# Fitting a helical minibinder to a TrmB family regulator

The site on this bacterial TrmB family transcriptional regulator posed a problem of mixed chemistry. Its strands and helices presented valine, isoleucine and leucine side chains alongside histidines and charged residues. A binder covering such a surface has to displace water from the greasy parts without leaving polar groups buried and unpaired.

Target sequence: MARSRNNGVPLTTASAPASLVTRLEGLGLSRNEALAYLTLLEADEEDGLTGYEVASRSSIPRSAVYTVLRKLQSAGAAFGYGEKPERFVANEPGKWLEQVRRSAEATIQEAARELHQLPKRPRPEPVWILRRYEEVMRRIDHMIRSAEQSVWISMWPRELERLRPALESVADRTLHRVIHSPAALSEPFPGFSCWTDNVSDDETKSTWSHKALVVIDRREALIGGTEPLADNHAVFTSNPSLVDVATNHIILDITMMARLQGENPEPVVSPMMRPHLLPSMLESGNLPAPTLHQAR

Starting binder, 81 residues: GKSPDWTEVFRLLGKFLFLLKSGELTVKMQEEIAEEAEEKLTDQQQAVFLIIMDYFASRSGTKELQELARKKKNDFFRRVD

All structures and binding effects described here were computed, and none was measured.

In the starting model, the binder's third helix lay across the site, with helix 1 near target Leu242 and helix 4 near target His233. Each design was made from the best one so far, called the parent.

## V9F+M29Q

V9F+M29Q gave a large predicted gain and became the parent. In binder helix 1, Val9 had made no consistent contact, whereas Phe9 reached target Leu242, plausibly burying more nonpolar surface. Position 29, in helix 2, engaged the target as neither methionine nor glutamine. Elsewhere, binder Ile51 added a contact with target Ala234, and binder Lys73 settled against target His233 with a hydrogen bond. Phe9 offered the more direct explanation, but neither edit was tested alone.

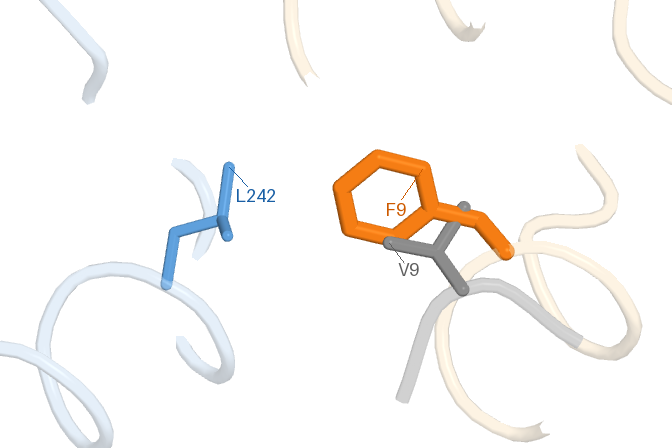
V9F beside target Leu242, with the old side chain gray, the new one orange and target residues blue. Here and below, any dashes link polar atoms that lie close in one sampled model; the text counts only contacts that most of the models share.

## V48E+K73E

The pair V48E+K73E brought a large predicted loss. Binder Val48, in helix 3, had rested against target Val127 and Val235, while Lys73, in helix 4, had hydrogen-bonded to target His233 and the Asp231 backbone. The variant could not be placed reliably. Burying a carboxylate among valines could have been costly, as could putting another beside an aspartate.

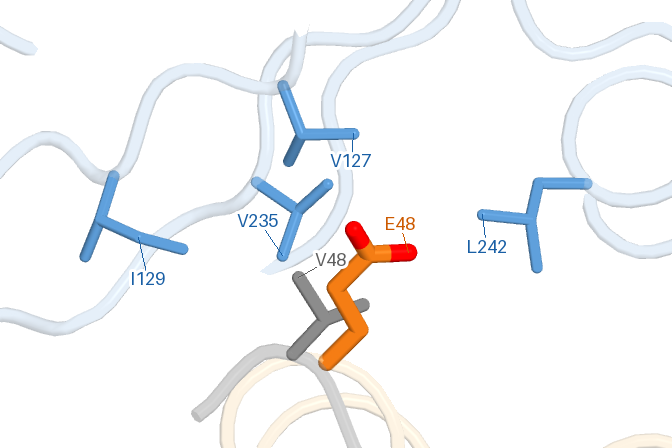
V48E with target Val127, Ile129, Val235 and Leu242.

## I51Y+K73S

With I51Y+K73S, the predicted loss was large. Binder Ile51, in helix 3, had nestled among target Ile129, His233, Ala234 and Val235. Tyrosine may have been too bulky there, and serine too short to make the hydrogen bonds of binder Lys73, but no dependable model of the complex emerged to check either idea.

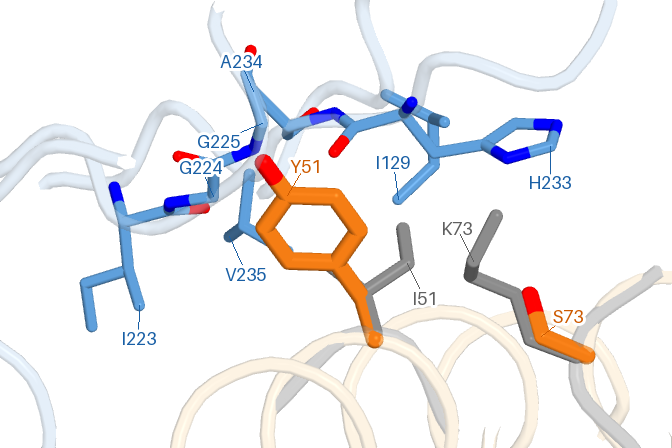
I51Y+K73S laid onto the parent's pose, with target residues including Ile129, His233 and Val235.

## K21R

K21R produced a predicted gain and was carried forward. Lys21, in binder helix 1, had only grazed target His249 and Leu252, and Arg21 held no persistent contact in this model. The edit kept the positive charge, and the contacts did not explain the improvement.

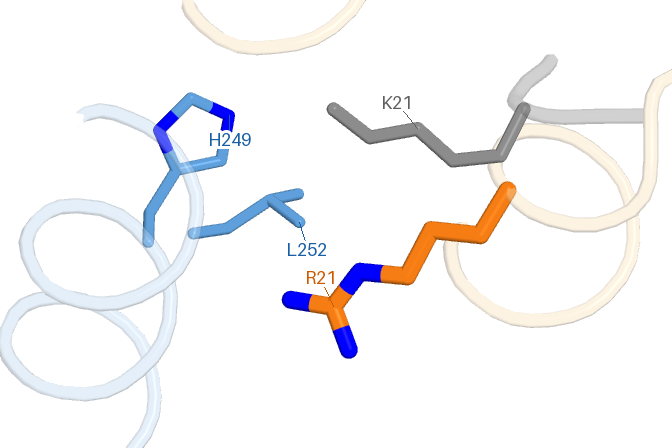
K21R near target His249 and Leu252.

## R70A

R70A left predicted binding essentially unchanged, so the parent stayed. Neither arginine nor alanine at this helix 4 position engaged the target consistently, which fitted the small consequence of removing a long, charged side chain.

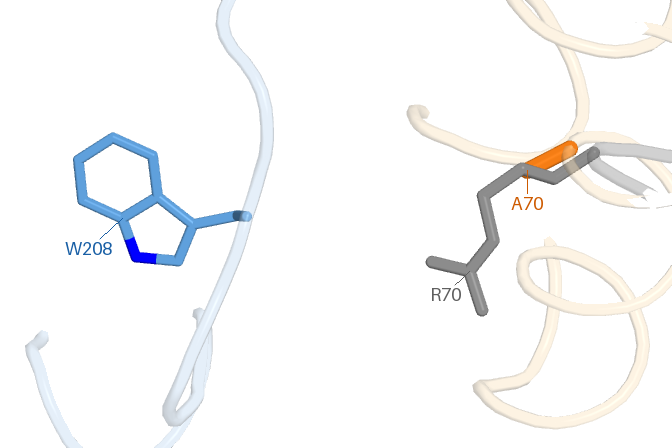
R70A shown with target Trp208.

## N74Y

A predicted loss followed N74Y. In binder helix 4, Asn74 had leaned on target Asp231, but the tyrosine lay against His233 instead. Binder Lys73 lost its hydrogen bond to that histidine and sat near the like charge of target Lys211, while binder Ile51 lost touch with target Ala234. The ring appeared to make its contact at its neighbour's expense.

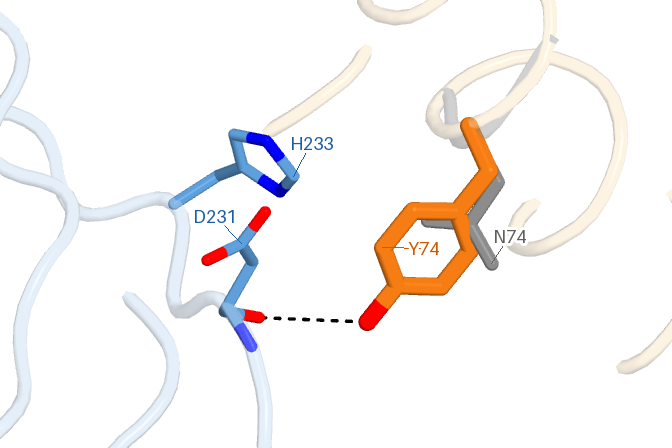
N74Y beside target Asp231 and His233.

## L13T+K73F

L13T+K73F resulted in a large predicted loss. Leu13, in binder helix 1, had just brushed target Val245, whereas Lys73 had both lain against and hydrogen-bonded to target His233. The variant's binding mode was uncertain. A phenylalanine side chain could not supply that bond, and threonine offered less nonpolar surface than leucine, so either edit might have contributed.

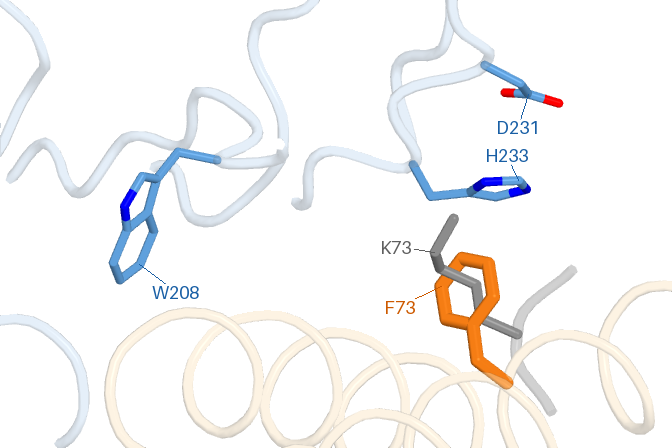
K73F with target Trp208, Asp231 and His233.

## L17K+F77M

L17K+F77M yielded a predicted gain, and both edits passed into the parent. Position 17, in binder helix 1, had no lasting target contact before or after. In helix 4, Phe77 had touched target Ile129, Arg131 and His233, of which Met77 kept only His233. Meanwhile binder Trp6 gained target Leu242, and binder Tyr55 gained target His249. The binder may have seated itself a little differently, though neither edit could be credited separately.

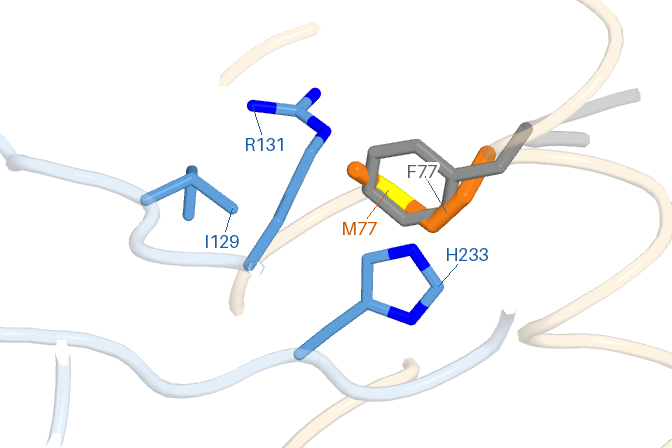
F77M beside target Ile129, Arg131 and His233.

## R70E+N74K

For R70E+N74K, the outcome was a predicted loss. Binder Arg70 had skimmed target Ser209 and Asn74 had met target Asp231, but neither replacement found a regular partner. Binder Lys73 also lost both hydrogen bonds, and binder Arg78 lost its salt bridge to target Asp231. Adding a lysine near an aspartate thus formed no new ion pair, and the two edits seemed to unsettle helix 4's existing polar contacts.

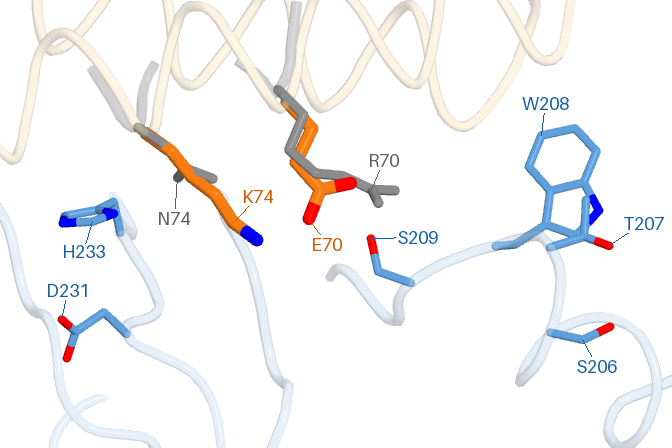
R70E+N74K with target residues including Ser209, Asp231 and His233.

## N74Y on the L17K+F77M parent

On this parent, N74Y gave a predicted loss. Binder Tyr74 lay against target His233 and this time hydrogen-bonded to the backbone of Asp231, the residue Asn74 had touched. In exchange, binder Lys73 lost its bonds to both residues and binder Arg78 lost its salt bridge. In both backgrounds, tyrosine seemed to compete with Lys73 for the same patch.

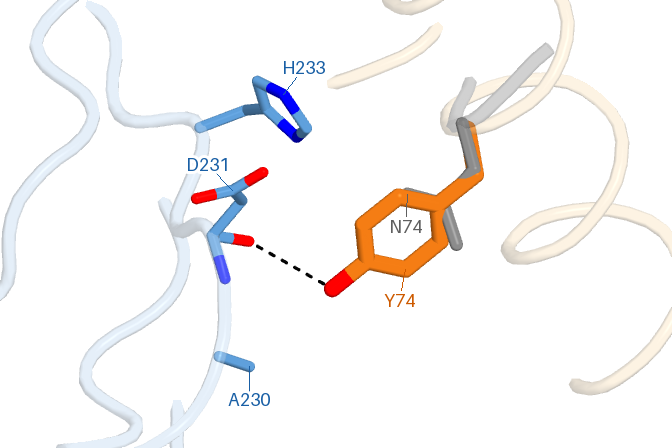
N74Y with target Ala230, Asp231 and His233.

## I51L+R78F

A large predicted loss came with I51L+R78F. Binder Ile51 had fitted against target Ile129, His233 and Val235, and Arg78, in helix 4, had paired with target Asp231. No trustworthy placement was found for the variant. Phenylalanine could not form the salt bridge, and leucine's different branching may have suited the strand surface poorly, but their shares were unresolved.

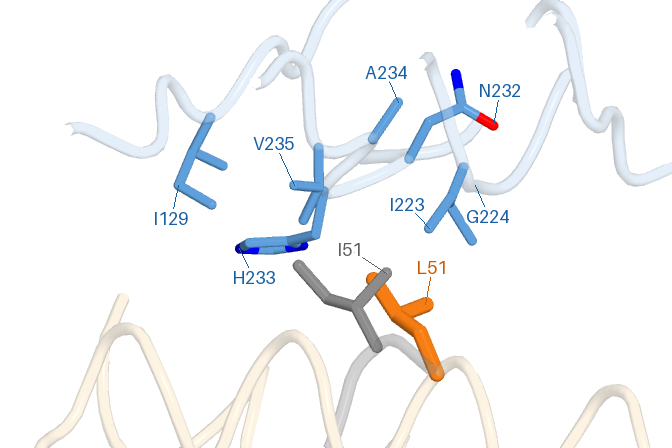
I51L among target residues including Ile129, His233 and Val235.

## I52V

I52V made no appreciable difference to predicted binding and was not kept. Although a carbon shorter, valine in binder helix 3 still reached target Ile223, as isoleucine had. Binder Trp6 slipped off target Leu242, apparently at little cost.

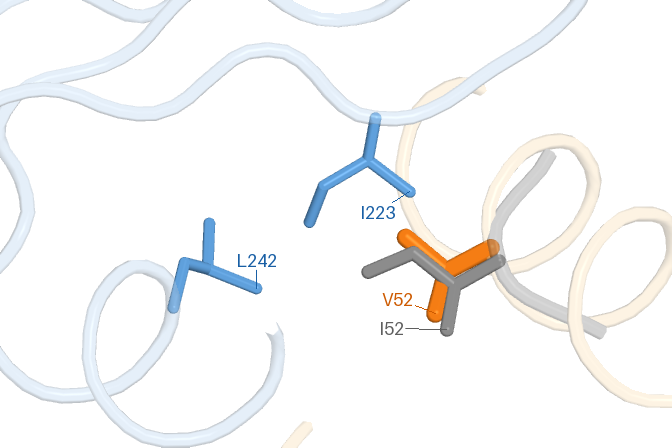
I52V near target Ile223 and Leu242.

## I51N+Y55V

Combining I51N+Y55V led to a large predicted loss. Binder Tyr55 had spread across target Lys211, Ala212, Leu213, Ile223 and His249, one helical turn from where binder Ile51 met the strands. The variant's position on the target was unclear. A polar amide at 51 and a much smaller side chain at 55 probably removed much of helix 3's close fit.

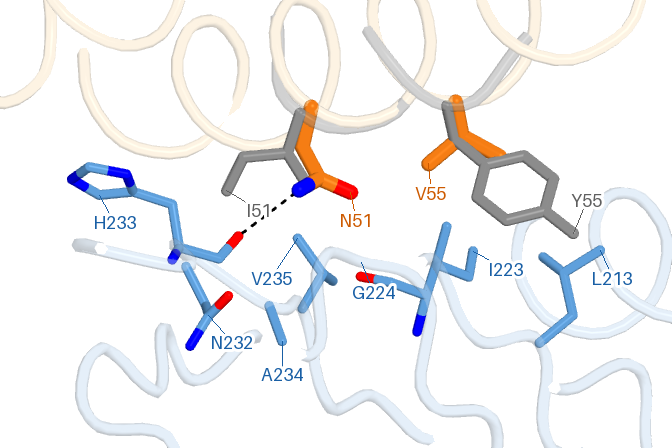
I51N+Y55V with target residues including Leu213, Ile223, His233 and Val235.

## F10Y

F10Y alone caused a large predicted loss. Phe10, in binder helix 1, had sat against target Ser241 and Leu242. Tyrosine kept Ser241 and hydrogen-bonded to target Asn239, but gave up Leu242. Farther away, binder Gln44 and Lys73 lost their hydrogen bonds to the target backbone at Val127 and Asp231 respectively, and binder Asn74 left Asp231. Accommodating a single hydroxyl may have shifted the binder enough to cost more than the new bond returned.

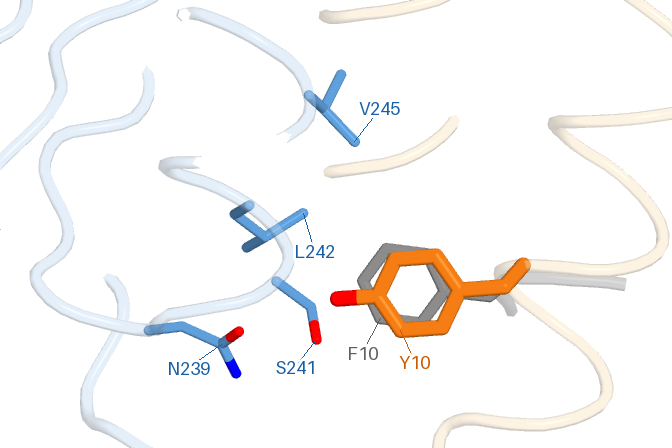
F10Y with target Asn239, Ser241, Leu242 and Val245.

## V48T+M77F

V48T+M77F was predicted to be roughly neutral, and the parent was retained. Binder Val48 had touched target Val127, Val235 and Leu242, whereas threonine held only Val235. The restored binder Phe77 regained target Ile129 and Arg131 alongside His233, but binder Lys73, Asn74 and Arg78 all let go of target Asp231. The changes may have offset one another.

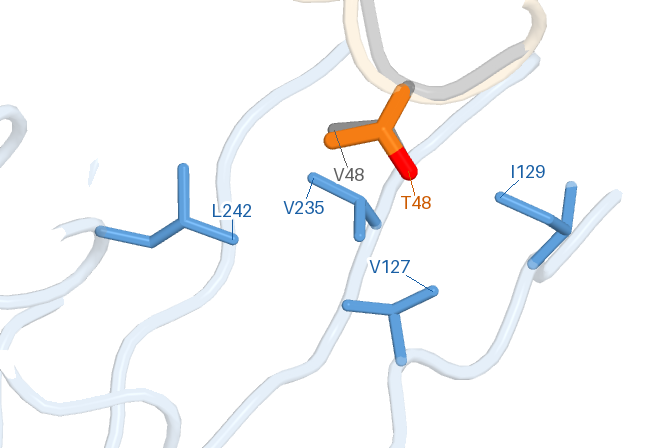
V48T with target Val127, Ile129, Val235 and Leu242.

## Q45Y+R59L

Q45Y+R59L showed a large predicted loss. In binder helix 3, Gln45 had lacked a stable target partner, but Arg59 had hydrogen-bonded to target Ser154, lain against His249 and formed a salt bridge with Asp253. Leucine could make neither polar interaction, which was the likelier cause. With no reliable model of this complex, harm from the new tyrosine could not be excluded.

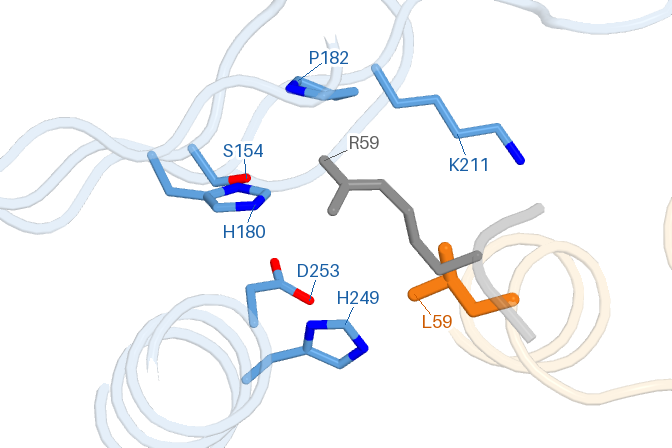
R59L among target residues including Ser154, His249 and Asp253.

## V9F+L17K+K21R+M29Q+F77M

The best design overall carried these five edits and showed a large predicted gain over the start, with a confidently modelled interface. In that model, binder Arg21 did reach target Leu252.

Final sequence: GKSPDWTEFFRLLGKFKFLLRSGELTVKQQEEIAEEAEEKLTDQQQAVFLIIMDYFASRSGTKELQELARKKKNDFMRRVD

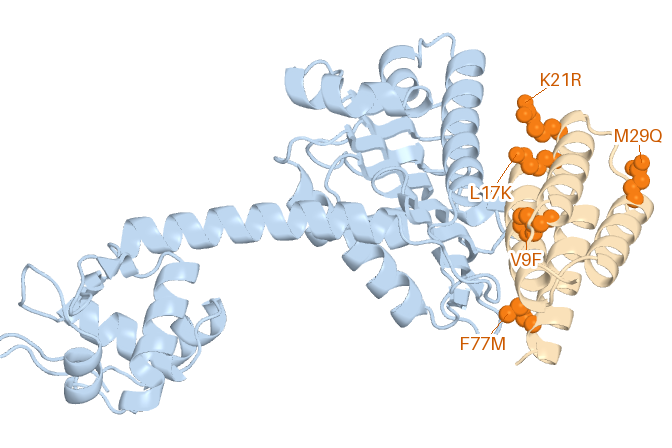
The whole final complex, with the target pale blue, the binder pale orange and side chains that differ from the start as orange spheres.

The predictions favored a closely fitted, largely nonpolar face on binder helix 3: branched aliphatic side chains at 48, 51 and 52 against the target's valines and isoleucines, followed by aromatic Tyr55 and Phe56. Polar anchors flanked it, with binder Gln44 bonding to the target's Val127 backbone, and binder Asp54 and Arg59 pairing with target Lys211 and Asp253. Around target Leu242, the preferred arrangement was an aromatic cluster of binder Trp6, Phe9 and Phe10. Target Asp231 and His233 were best served by binder Lys73, Asn74, Met77 and Arg78, which supplied hydrogen bonds, packing and a salt bridge.

The binder tolerated valine at 52 and alanine at 70. The clearest things to avoid were tyrosines at 10 and 74, whose new contacts came with the loss of established ones. Designs that replaced binder Ile51, Tyr55, Arg59, Lys73 or Arg78, or put a charge at 48, all showed large predicted losses. Each of those carried two edits, so the predictions favored preserving these positions as a set without establishing the worth of each.